# Antibody replacements against a HicA family toxin

The target is the HicA family addiction module toxin from Candidatus Atribacteria bacterium HGW-Atribacteria-1.

Target sequence: MSKYPIISGKRLIKALLKEGYIVYKGRRGKLGKGSHVSMKHPNNNRIITIVPNTSKDITKGLLATIRRQLNLSKEEFIKILSNS

Starting antibody Fv, with heavy and light chains each numbered sequentially: VH: EVKLHQSGAELVNPGASVKISCKAPGYDFEYSVMEWVKQRPGHGLEWIGEIFPVLNETNYNEKFKDKATFTADTSSNTAYMQLSSLTSDDSAVYYCAKDRFLYWGQGTTVTVSS VL: DIELTQSPSSMYASLGERVTITCKASQDVSGRLNWFQQKPGKSPKTLIYHATNLLDGVPSRFSGSGSGQDYSLIISSLEFEDMGIYYCLQSHSKTPTFGGGTKLELK

Folding the sequences together gives this model.
């Protein structure tokens, strides 16, 4: 019924930053390499995802994967994405 | 710990412009949000706006849209706020903040003479 | 804009006392409410983010609670270093707004 919006990787990163997710550096203290950025919930290290750092649109399958990794309902996620 | 370093105090004439810098740690600057906040002596705080370097996009508080202009330089990990057409009402301490107000700079005092 | 009303505007408290400061929003802010402390002549220091999450390095005597429109900052046992002004901040709306502050002084 509700459909994921069309959204680029960079716009998804902005939307998650606006919601309060932060960049995760991993064990080496580095961000993901060039094409991807690791992001996490600020107070729960188990809630983490990887977002493509691209101006191209994210597939609906990858959006669904990211939503599930962030422990978000479809409604919550769509609302976050609408604020991009 | 995140440390933000702002440029030094400014004493300026009415009608002039000033540009305040805010240097952040470099490893995640492009993938952060930088906020700007005004505090007048003895008053509360007002949000001026924010910049998202990943897209070079800004959001301004409507009160400040004709006063403030934000830029970001990812090569130097520095956010900038330019304040234009200064009046005595612009005399304040200005803060940058990172990651939805989790970390704050030390502040920059702007004093508009006369 | 969402108005944040802090209570009290100022107070005196004794060392070891439990202190409660409240912040009431004019609309639901869905837990997107931060608390920060500012000492005279110093920059703000965030204590609590998103209503209840204690920022690393903040003493465990600080805690936050609330939901919807009503939020509280609690200092379980006041220490001398806790003097200063406490502010709430909401980041739920497009225009973040701040409370008027609560000045906490030693009795």
């Amino acid at each position: 019924m509700s459909k994921y919006p069309i959204i680029s990787g960079k716009r998804l990163i902005k939307a998650l930053l606006k919601e309060g997710y932060i960049v995760y550096k991993g064990r080496r203290g580095k961000l993901g390499k060039g094409s991807h950025v690791s992001m996490k919930h600020p107070n729960n290290n188990r809630i983490i995802t990887i977002v493509p750092n691209t101006s191209k649109d994210i597939t609906k399958g990858l959006l669904a994967t990211i939503r599930r990794q962030l422990n978000l309902s479809k409604e919550e996620f769509i609302k976050i994405l609408s604020n991009s | 710990e995140v440390k933000l370093h702002q440029s030094g105090a400014e004493l300026v004439n009415p009608g002039a412009s000033v540009k305040i810098s805010c240097k952040a740690p470099g490893y995640d600057f492009e993938y952060s949000v930088m906020e700007w906040v005004k505090q007048r002596p003895g008053h509360g705080l007002e949000w001026i706006g924010e910049i998202f370097p990943v897209l070079n996009e800004t959001n301004y508080n409507e009160k400040f849209k004709d006063k403030a202009t934000f830029t970001a330089d990812t090569s130097s990990n520095t956010a900038y706020m330019q304040l234009s057409s200064l009046t005595s009402d612009d005399s304040a301490v200005y803060y940058c903040a990172k990651d939805r107000f989790l970390y704050w700079g030390q502040g920059t005092t702007v004093t508009v003479s006369s | 804009d969402i108005e944040l009303t802090q209570s009290p505007s100022s107070m005196y408290a004794s060392l070891g006392e439990r202190v409660t400061i409240t912040c009431k929003a004019s609309q639901d802010v869905s837990g997107r409410l931060n608390w920060f402390q500012q000492k005279p002549g110093k920059s703000p220091k965030t204590l609590i983010y998103h209503a209840t999450n204690l920022l690393d390095g903040v003493p465990s005597r600080f805690s936050g609670s609330g939901s919807g429109q009503d939020y509280s900052l609690i200092i379980s046992s006041l220490e001398f270093e806790d003097m200063g002004i406490y502010y709430c901040l909401q980041s739920h709306s497009k225009t973040p707004t701040f409370g008027g502050g609560t000045k906490l002084e030693l009795k």

All structures and binding effects here are computed, and only experiments could confirm them.

## Round 1

Q: What does heavy Tyr31Phe do to the starting design?

A: It ranks better and becomes the incumbent. The ring in CDR-H1 still rests against target Ile13, Val23, Val37 and Asn53, but gives up the hydrogen bond to Asn53 and contact with Leu31. This largely nonpolar patch may suit a ring without a hydroxyl.

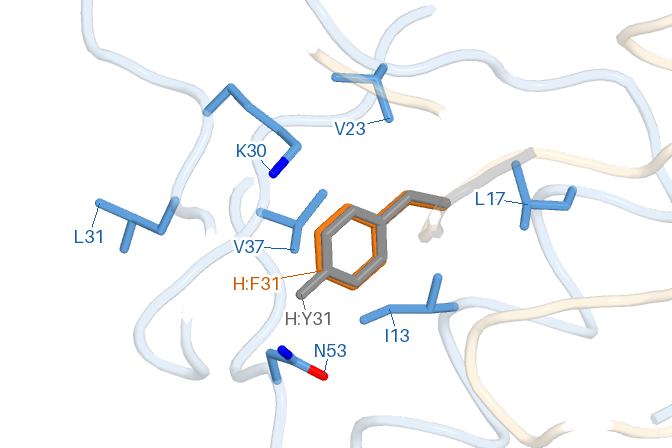
Heavy Tyr31Phe near target Ile13, Val23, Val37 and Asn53, with the old side chain gray, the new one orange and target residues blue. Dashes in these pictures mark polar contacts in a single prediction; the text goes by what most predictions agree on, which may be fewer bonds.

## Round 2

Q: How does heavy Tyr27Phe/Glu57Gly fare?

A: It ranks far lower, with no reliable binding pose. In the incumbent, heavy Tyr27 lies against target Lys25, and heavy Glu57 in CDR-H2 forms salt bridges with target Arg11 and Lys14. Losing that charge pairing is a plausible cause, though the replacements are not separated.

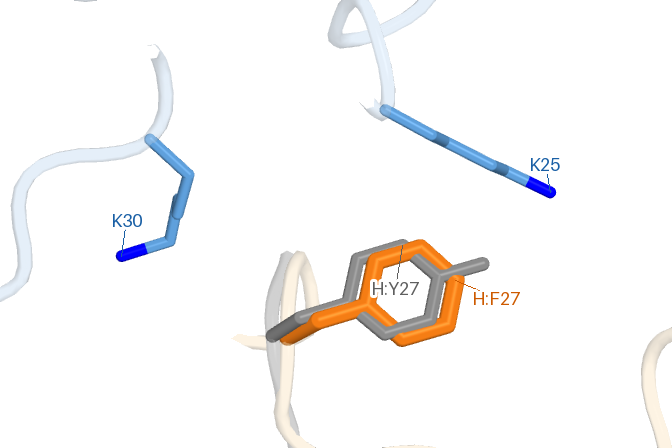
Heavy Tyr27Phe near target Lys25 and Lys30, overlaid on the earlier pose.

## Round 3

Q: What follows from heavy Phe31Tyr/Phe52Met/Val54Ile/Asp99Gly?

A: The variant is predicted to bind much more weakly. Heavy Tyr31 regains its hydrogen bond to target Asn53, and heavy Ile54 adds target Ile13. However, heavy Met52 loses target Leu17, and heavy Gly99 loses target Ile22. The lost packing may outweigh the gains.

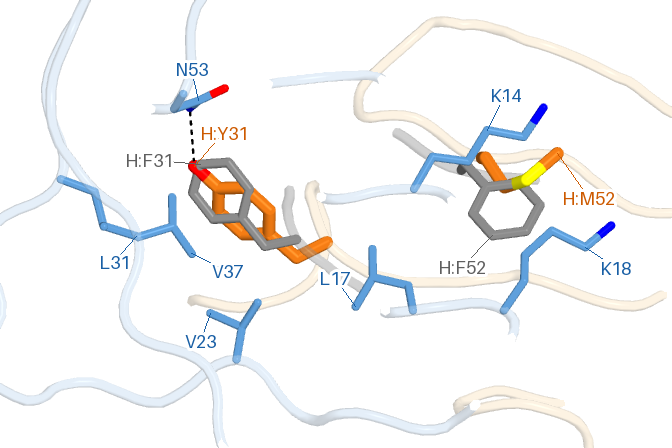
Heavy Phe31Tyr/Phe52Met with target Lys14, Leu17, Lys18, Val23 and Asn53.

## Round 4

Q: What about heavy Phe31Tyr/Val54Phe with light His92Tyr/Lys94Asn?

A: The combination is predicted to bind more tightly, and all of it carries forward. Heavy Val54 reached only target Lys10, whereas the phenylalanine also covers Ile13, Lys14 and Leu17, plausibly burying more of that helix. Heavy Tyr31 hydrogen-bonds to target Asn53 again. In CDR-L3, light Tyr92 makes a new contact with target Lys79, while light Asn94 only grazes the target. No single replacement can claim the gain.

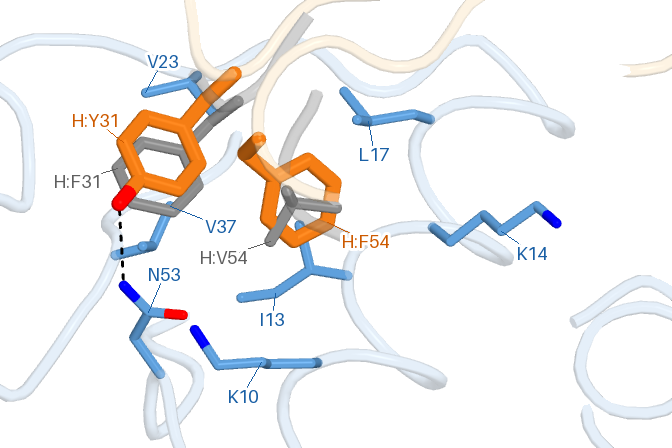
Heavy Phe31Tyr/Val54Phe with target Lys10, Ile13, Lys14, Leu17 and Asn53.

## Round 5

Q: Where does heavy Phe54Val/Glu57Asn with light Tyr49Ser/Asp56Arg rank?

A: Far below the incumbent, and it cannot be placed reliably on the target. It removes the heavy Phe54 ring, the heavy Glu57 charge and the light Tyr49 framework ring that meets target His41, Pro42 and Asn43. Light Asp56 only brushed target Asn43. Any of the larger losses could be responsible.

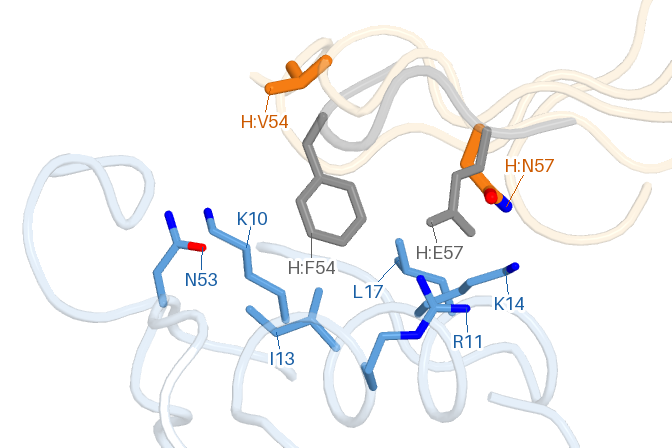
Heavy Phe54Val/Glu57Asn near target Arg11, Ile13, Lys14 and Leu17, overlaid on the earlier pose.

## Round 6

Q: What is the effect of heavy Arg100Asn with light Pro96Trp?

A: The pair is predicted to be helpful and joins the incumbent. Heavy Asn100 in CDR-H3 keeps the hydrogen bond to the target Lys18 backbone but no longer lies against that residue. Light Trp96 now does, where proline made no lasting contact. Target Lys18 also gains a salt bridge from heavy Glu50 and a hydrogen bond from the light Asn94 backbone, while light Arg32 pairs with target Glu76. Together, the replacements may give the lysine a better pocket with less positive charge nearby.

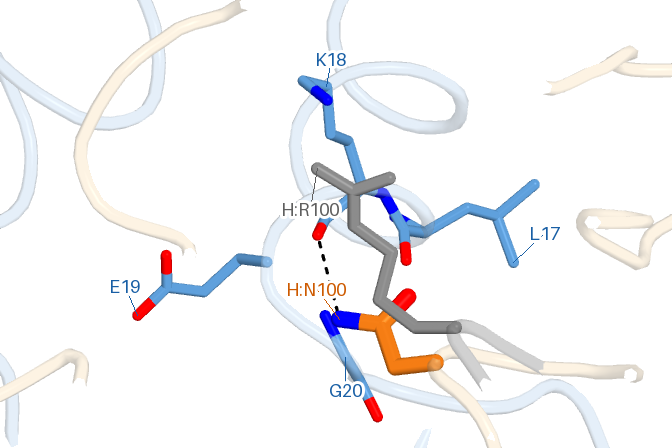
Heavy Arg100Asn beside target Leu17, Lys18, Glu19 and Gly20.

## Round 7

Q: How does heavy Ser32Gly compare?

A: It ranks worse. Serine and glycine both just skim target Leu17, and heavy Tyr27 loses target Leu31. These small differences explain little, though glycine may loosen CDR-H1.

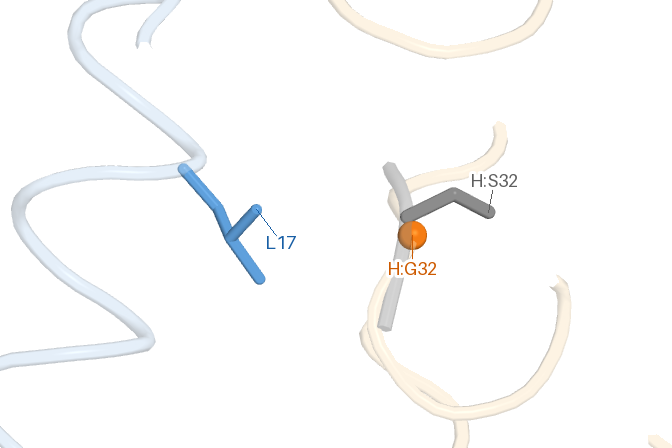
Heavy Ser32Gly beside target Leu17.

## Round 8

Q: What comes of heavy Val33Lys/Phe52Leu/Leu55Lys with light Arg32Ser?

A: The set is predicted to be very harmful, and its pose is uncertain. In the incumbent, these heavy residues cover target Lys10, Lys14, Leu17 and Lys18, while light Arg32 forms salt bridges with target Glu19 and Glu76. Adding lysines opposite a positive helix while removing those bridges probably spoils the charge match.

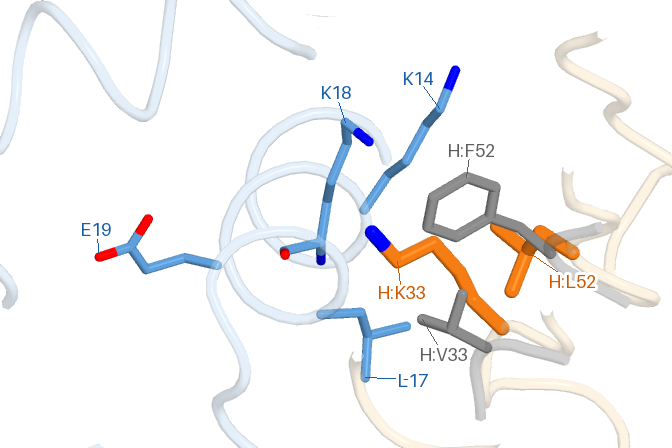
Heavy Val33Lys/Phe52Leu near target Lys14, Leu17 and Lys18, overlaid on the earlier pose.

## Round 9

Q: What does heavy Tyr27Arg change?

A: It ranks about level, so the incumbent stays. Tyrosine touches target Tyr24, Lys25 and Leu31, while arginine keeps only Lys25 and brings a like charge close to it. The ring appears dispensable here.

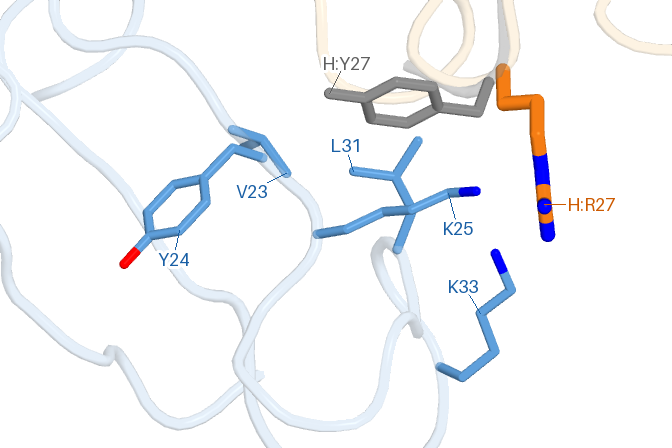
Heavy Tyr27Arg near target Tyr24, Lys25 and Leu31.

## Round 10

Q: How does light Asn94Thr perform?

A: It is predicted to be harmless but no improvement, and is not kept. Threonine preserves the backbone hydrogen bond to target Lys18 and adds some packing there. A bond made by the backbone presumably depends little on the side chain.

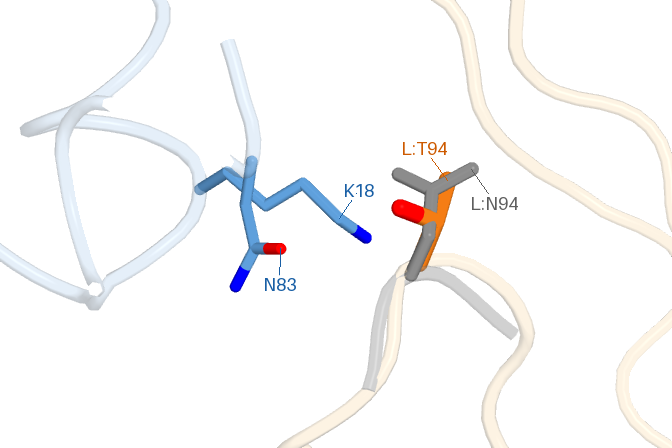
Light Asn94Thr near target Lys18 and Asn83.

## Round 11

Q: What happens with heavy Phe54Pro?

A: It is predicted to bind far more weakly. Proline keeps none of the ring's contacts with target Lys10, Ile13, Lys14 and Leu17, and heavy Phe52 also loses Leu17. This suggests that covering the helix matters, although proline could also distort CDR-H2.

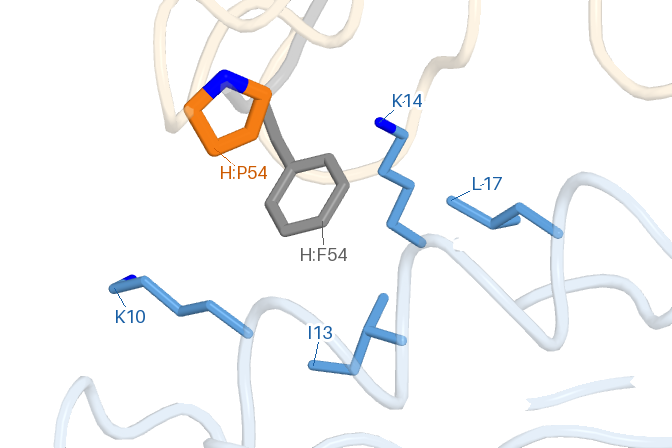
Heavy Phe54Pro opposite target Lys10, Ile13, Lys14 and Leu17.

## Round 12

Q: And heavy Phe52Glu?

A: It ranks much worse. Glutamate gains a salt bridge with target Lys14 but gives up Leu17 and Lys18, and heavy Phe54 loses Lys14 and Leu17. Even on a positive helix, a charge pair seems a poor substitute for a ring against leucine and the lysines' nonpolar stems.

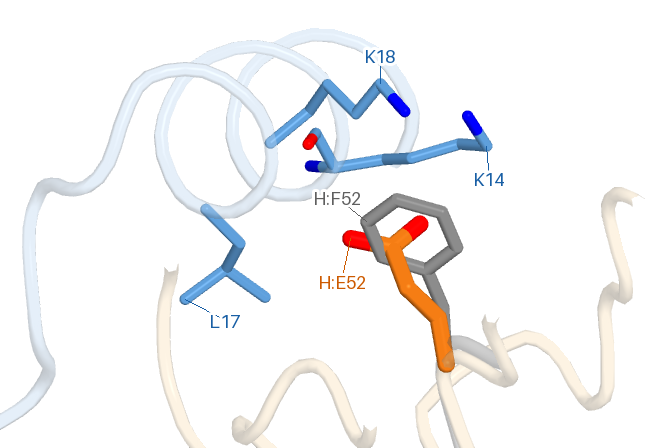
Heavy Phe52Glu with target Lys14, Leu17 and Lys18.

## Round 13

Q: Where does heavy Asp28Pro/Glu30Thr land?

A: Roughly even with the incumbent, which remains. Heavy Pro28 has a fainter contact with target Val23 than aspartate does, and heavy Thr30 drops a marginal one with target Lys33. Neither acid has a salt bridge to lose, which may explain the tolerance.

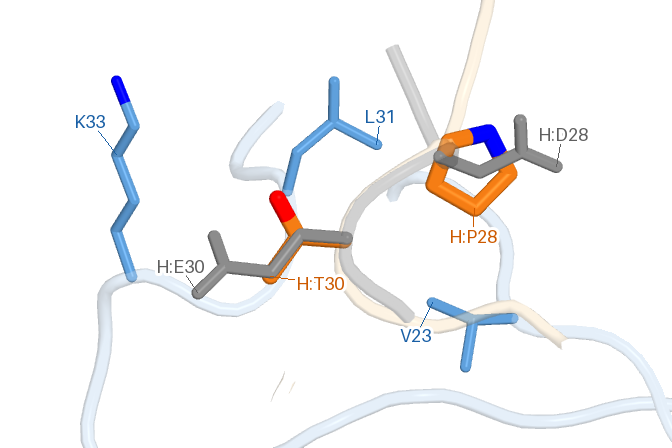
Heavy Asp28Pro/Glu30Thr near target Val23, Leu31 and Lys33.

## Round 14

Q: What does light Asn94Lys do?

A: Predicted binding is essentially unchanged, and asparagine stays. The restored starting lysine keeps the backbone hydrogen bond to target Lys18 and lies against it, again suggesting a permissive position.

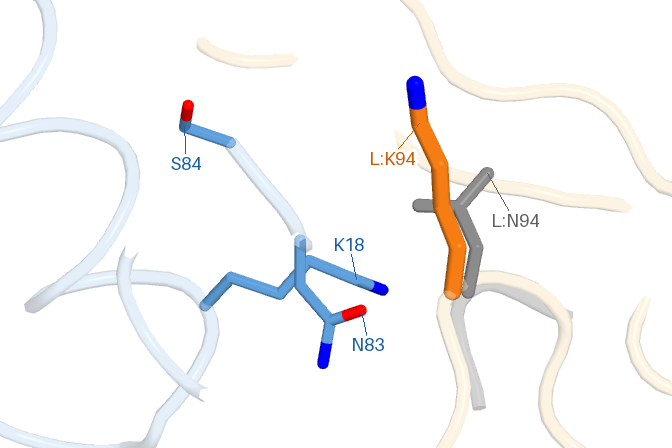
Light Asn94Lys near target Lys18, Asn83 and Ser84.

## Round 15

Q: How does heavy Tyr27Ser with light His50Phe/Leu55Ile/Asn94Ser turn out?

A: It ranks lower. Heavy Ser27 loses target Tyr24 and Lys25 and scarcely reaches Leu31. Light Phe50 keeps histidine's contact with target Glu19, light Ile55 loses a faint one with target Asn43, and light Ser94 adds a backbone hydrogen bond to target Asn83. Since arginine is tolerated at heavy 27, serine may be too short, but heavy Asp99 and Asn100 also lose packing, so the cause is unresolved.

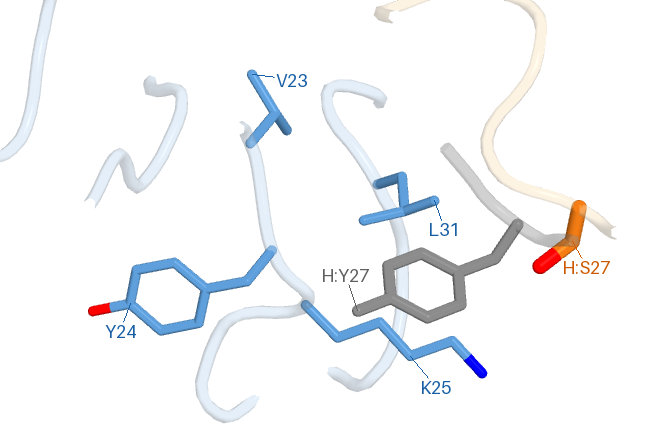
Heavy Tyr27Ser near target Tyr24, Lys25 and Leu31.

## Round 16

Q: What results from heavy Ser32Asp/Val33Ile?

A: The pair is predicted to be strongly harmful. Heavy Asp32 trades a glancing contact with target Leu17 for a salt bridge with Lys25. Heavy Ile33, though larger than valine, sits less closely against target Leu17. This stretch of CDR-H1 may need a precise fit that the new bridge cannot replace.

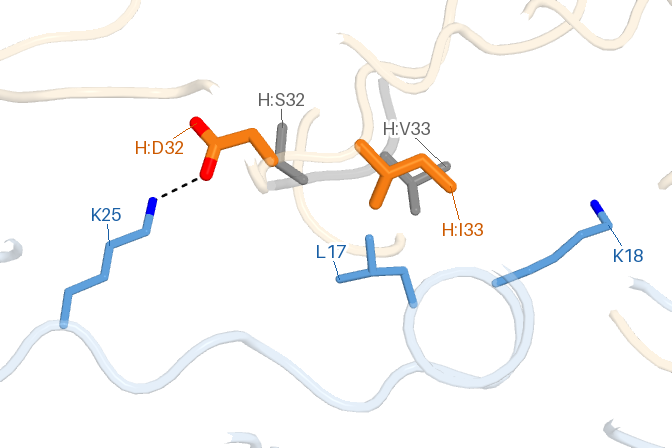
Heavy Ser32Asp/Val33Ile with target Leu17, Lys18 and Lys25.

## Round 17

Q: What about heavy Phe52Glu with light Leu55Asp?

A: It ranks far worse and adopts a different pose. Heavy Glu52 leaves target Lys14, Leu17 and Lys18 for Ser38 and Ile50. Light 55 moves from brushing target Asn43 to a salt bridge with Arg68. Heavy Phe52Glu alone is already very costly, so the light replacement's share is unclear.

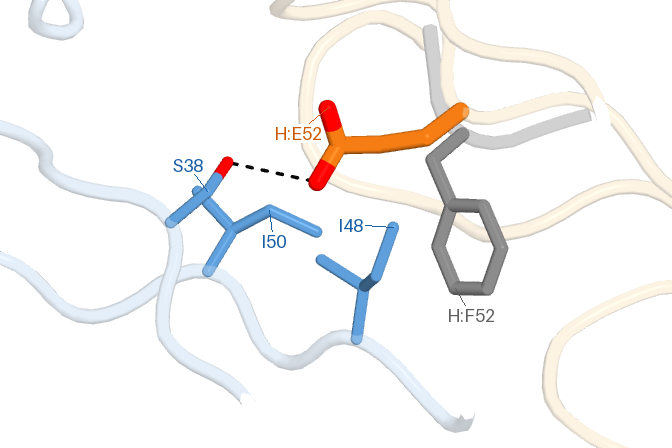
Heavy Phe52Glu near target Ser38, Ile48 and Ile50, with the old binder overlaid on the new pose.

## Round 18

Q: How does heavy Phe54Ile/Leu55Asp/Asn100Arg with light Trp96Leu fare?

A: It is predicted to bind much more weakly. Heavy Ile54 misses target Leu17, and heavy Asp55 gains a salt bridge with target Lys14 but loses Lys10. Heavy Arg100 lies against target Lys18 again, while light Leu96 fails to reach it. That lysine also loses its bonds to heavy Glu50 and light Asn94, so a dismantled pocket probably contributes.

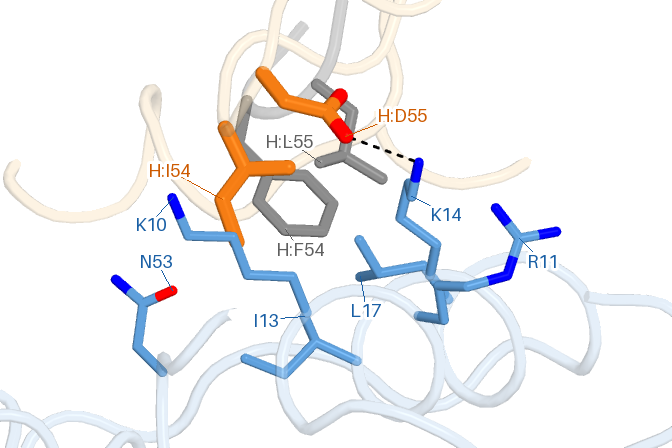
Heavy Phe54Ile/Leu55Asp with target Lys10, Ile13, Lys14 and Leu17.

## The final design

The design from round 6 ranks highest, far above the start, and its interface is predicted with confidence. It carries heavy Val54Phe/Arg100Asn and light His92Tyr/Lys94Asn/Pro96Trp.

Final sequence: VH: EVKLHQSGAELVNPGASVKISCKAPGYDFEYSVMEWVKQRPGHGLEWIGEIFPFLNETNYNEKFKDKATFTADTSSNTAYMQLSSLTSDDSAVYYCAKDNFLYWGQGTTVTVSS VL: DIELTQSPSSMYASLGERVTITCKASQDVSGRLNWFQQKPGKSPKTLIYHATNLLDGVPSRFSGSGSGQDYSLIISSLEFEDMGIYYCLQSYSNTWTFGGGTKLELK

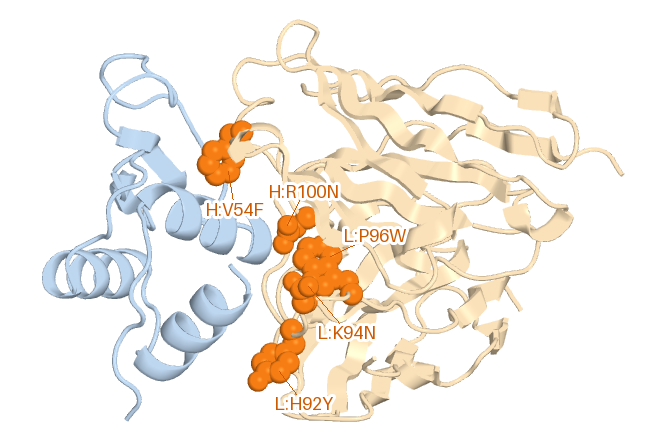
The final complex, with the target pale blue, the binder pale orange and side chains that differ from the start as orange spheres.

## What the predictions favor

The predictions favor aromatic cover of the target helix from Lys10 to Lys18, with phenylalanines at heavy 52 and 54 flanked by nonpolar heavy Val33 and Leu55. Single replacements support both rings. The favored setting for target Lys18 combines light Trp96, heavy Glu50 and neutral heavy Asn100, with evidence only for the combination.

Higher-ranking designs also keep heavy Glu57 against target Arg11 and Lys14, light Arg32 against target Glu19, light Tyr49 by target Pro42, and a ring at heavy 31 by target Val23 and Val37. Heavy 28 and 30 and light 94 appear tolerant, and heavy 27 accepts arginine.

The predictions argue against glutamate at heavy 52, proline at heavy 54 and glycine at heavy 32. More tentatively, they suggest avoiding extra positive charge opposite the helix, and new salt bridges that come at the expense of packing on target Leu17.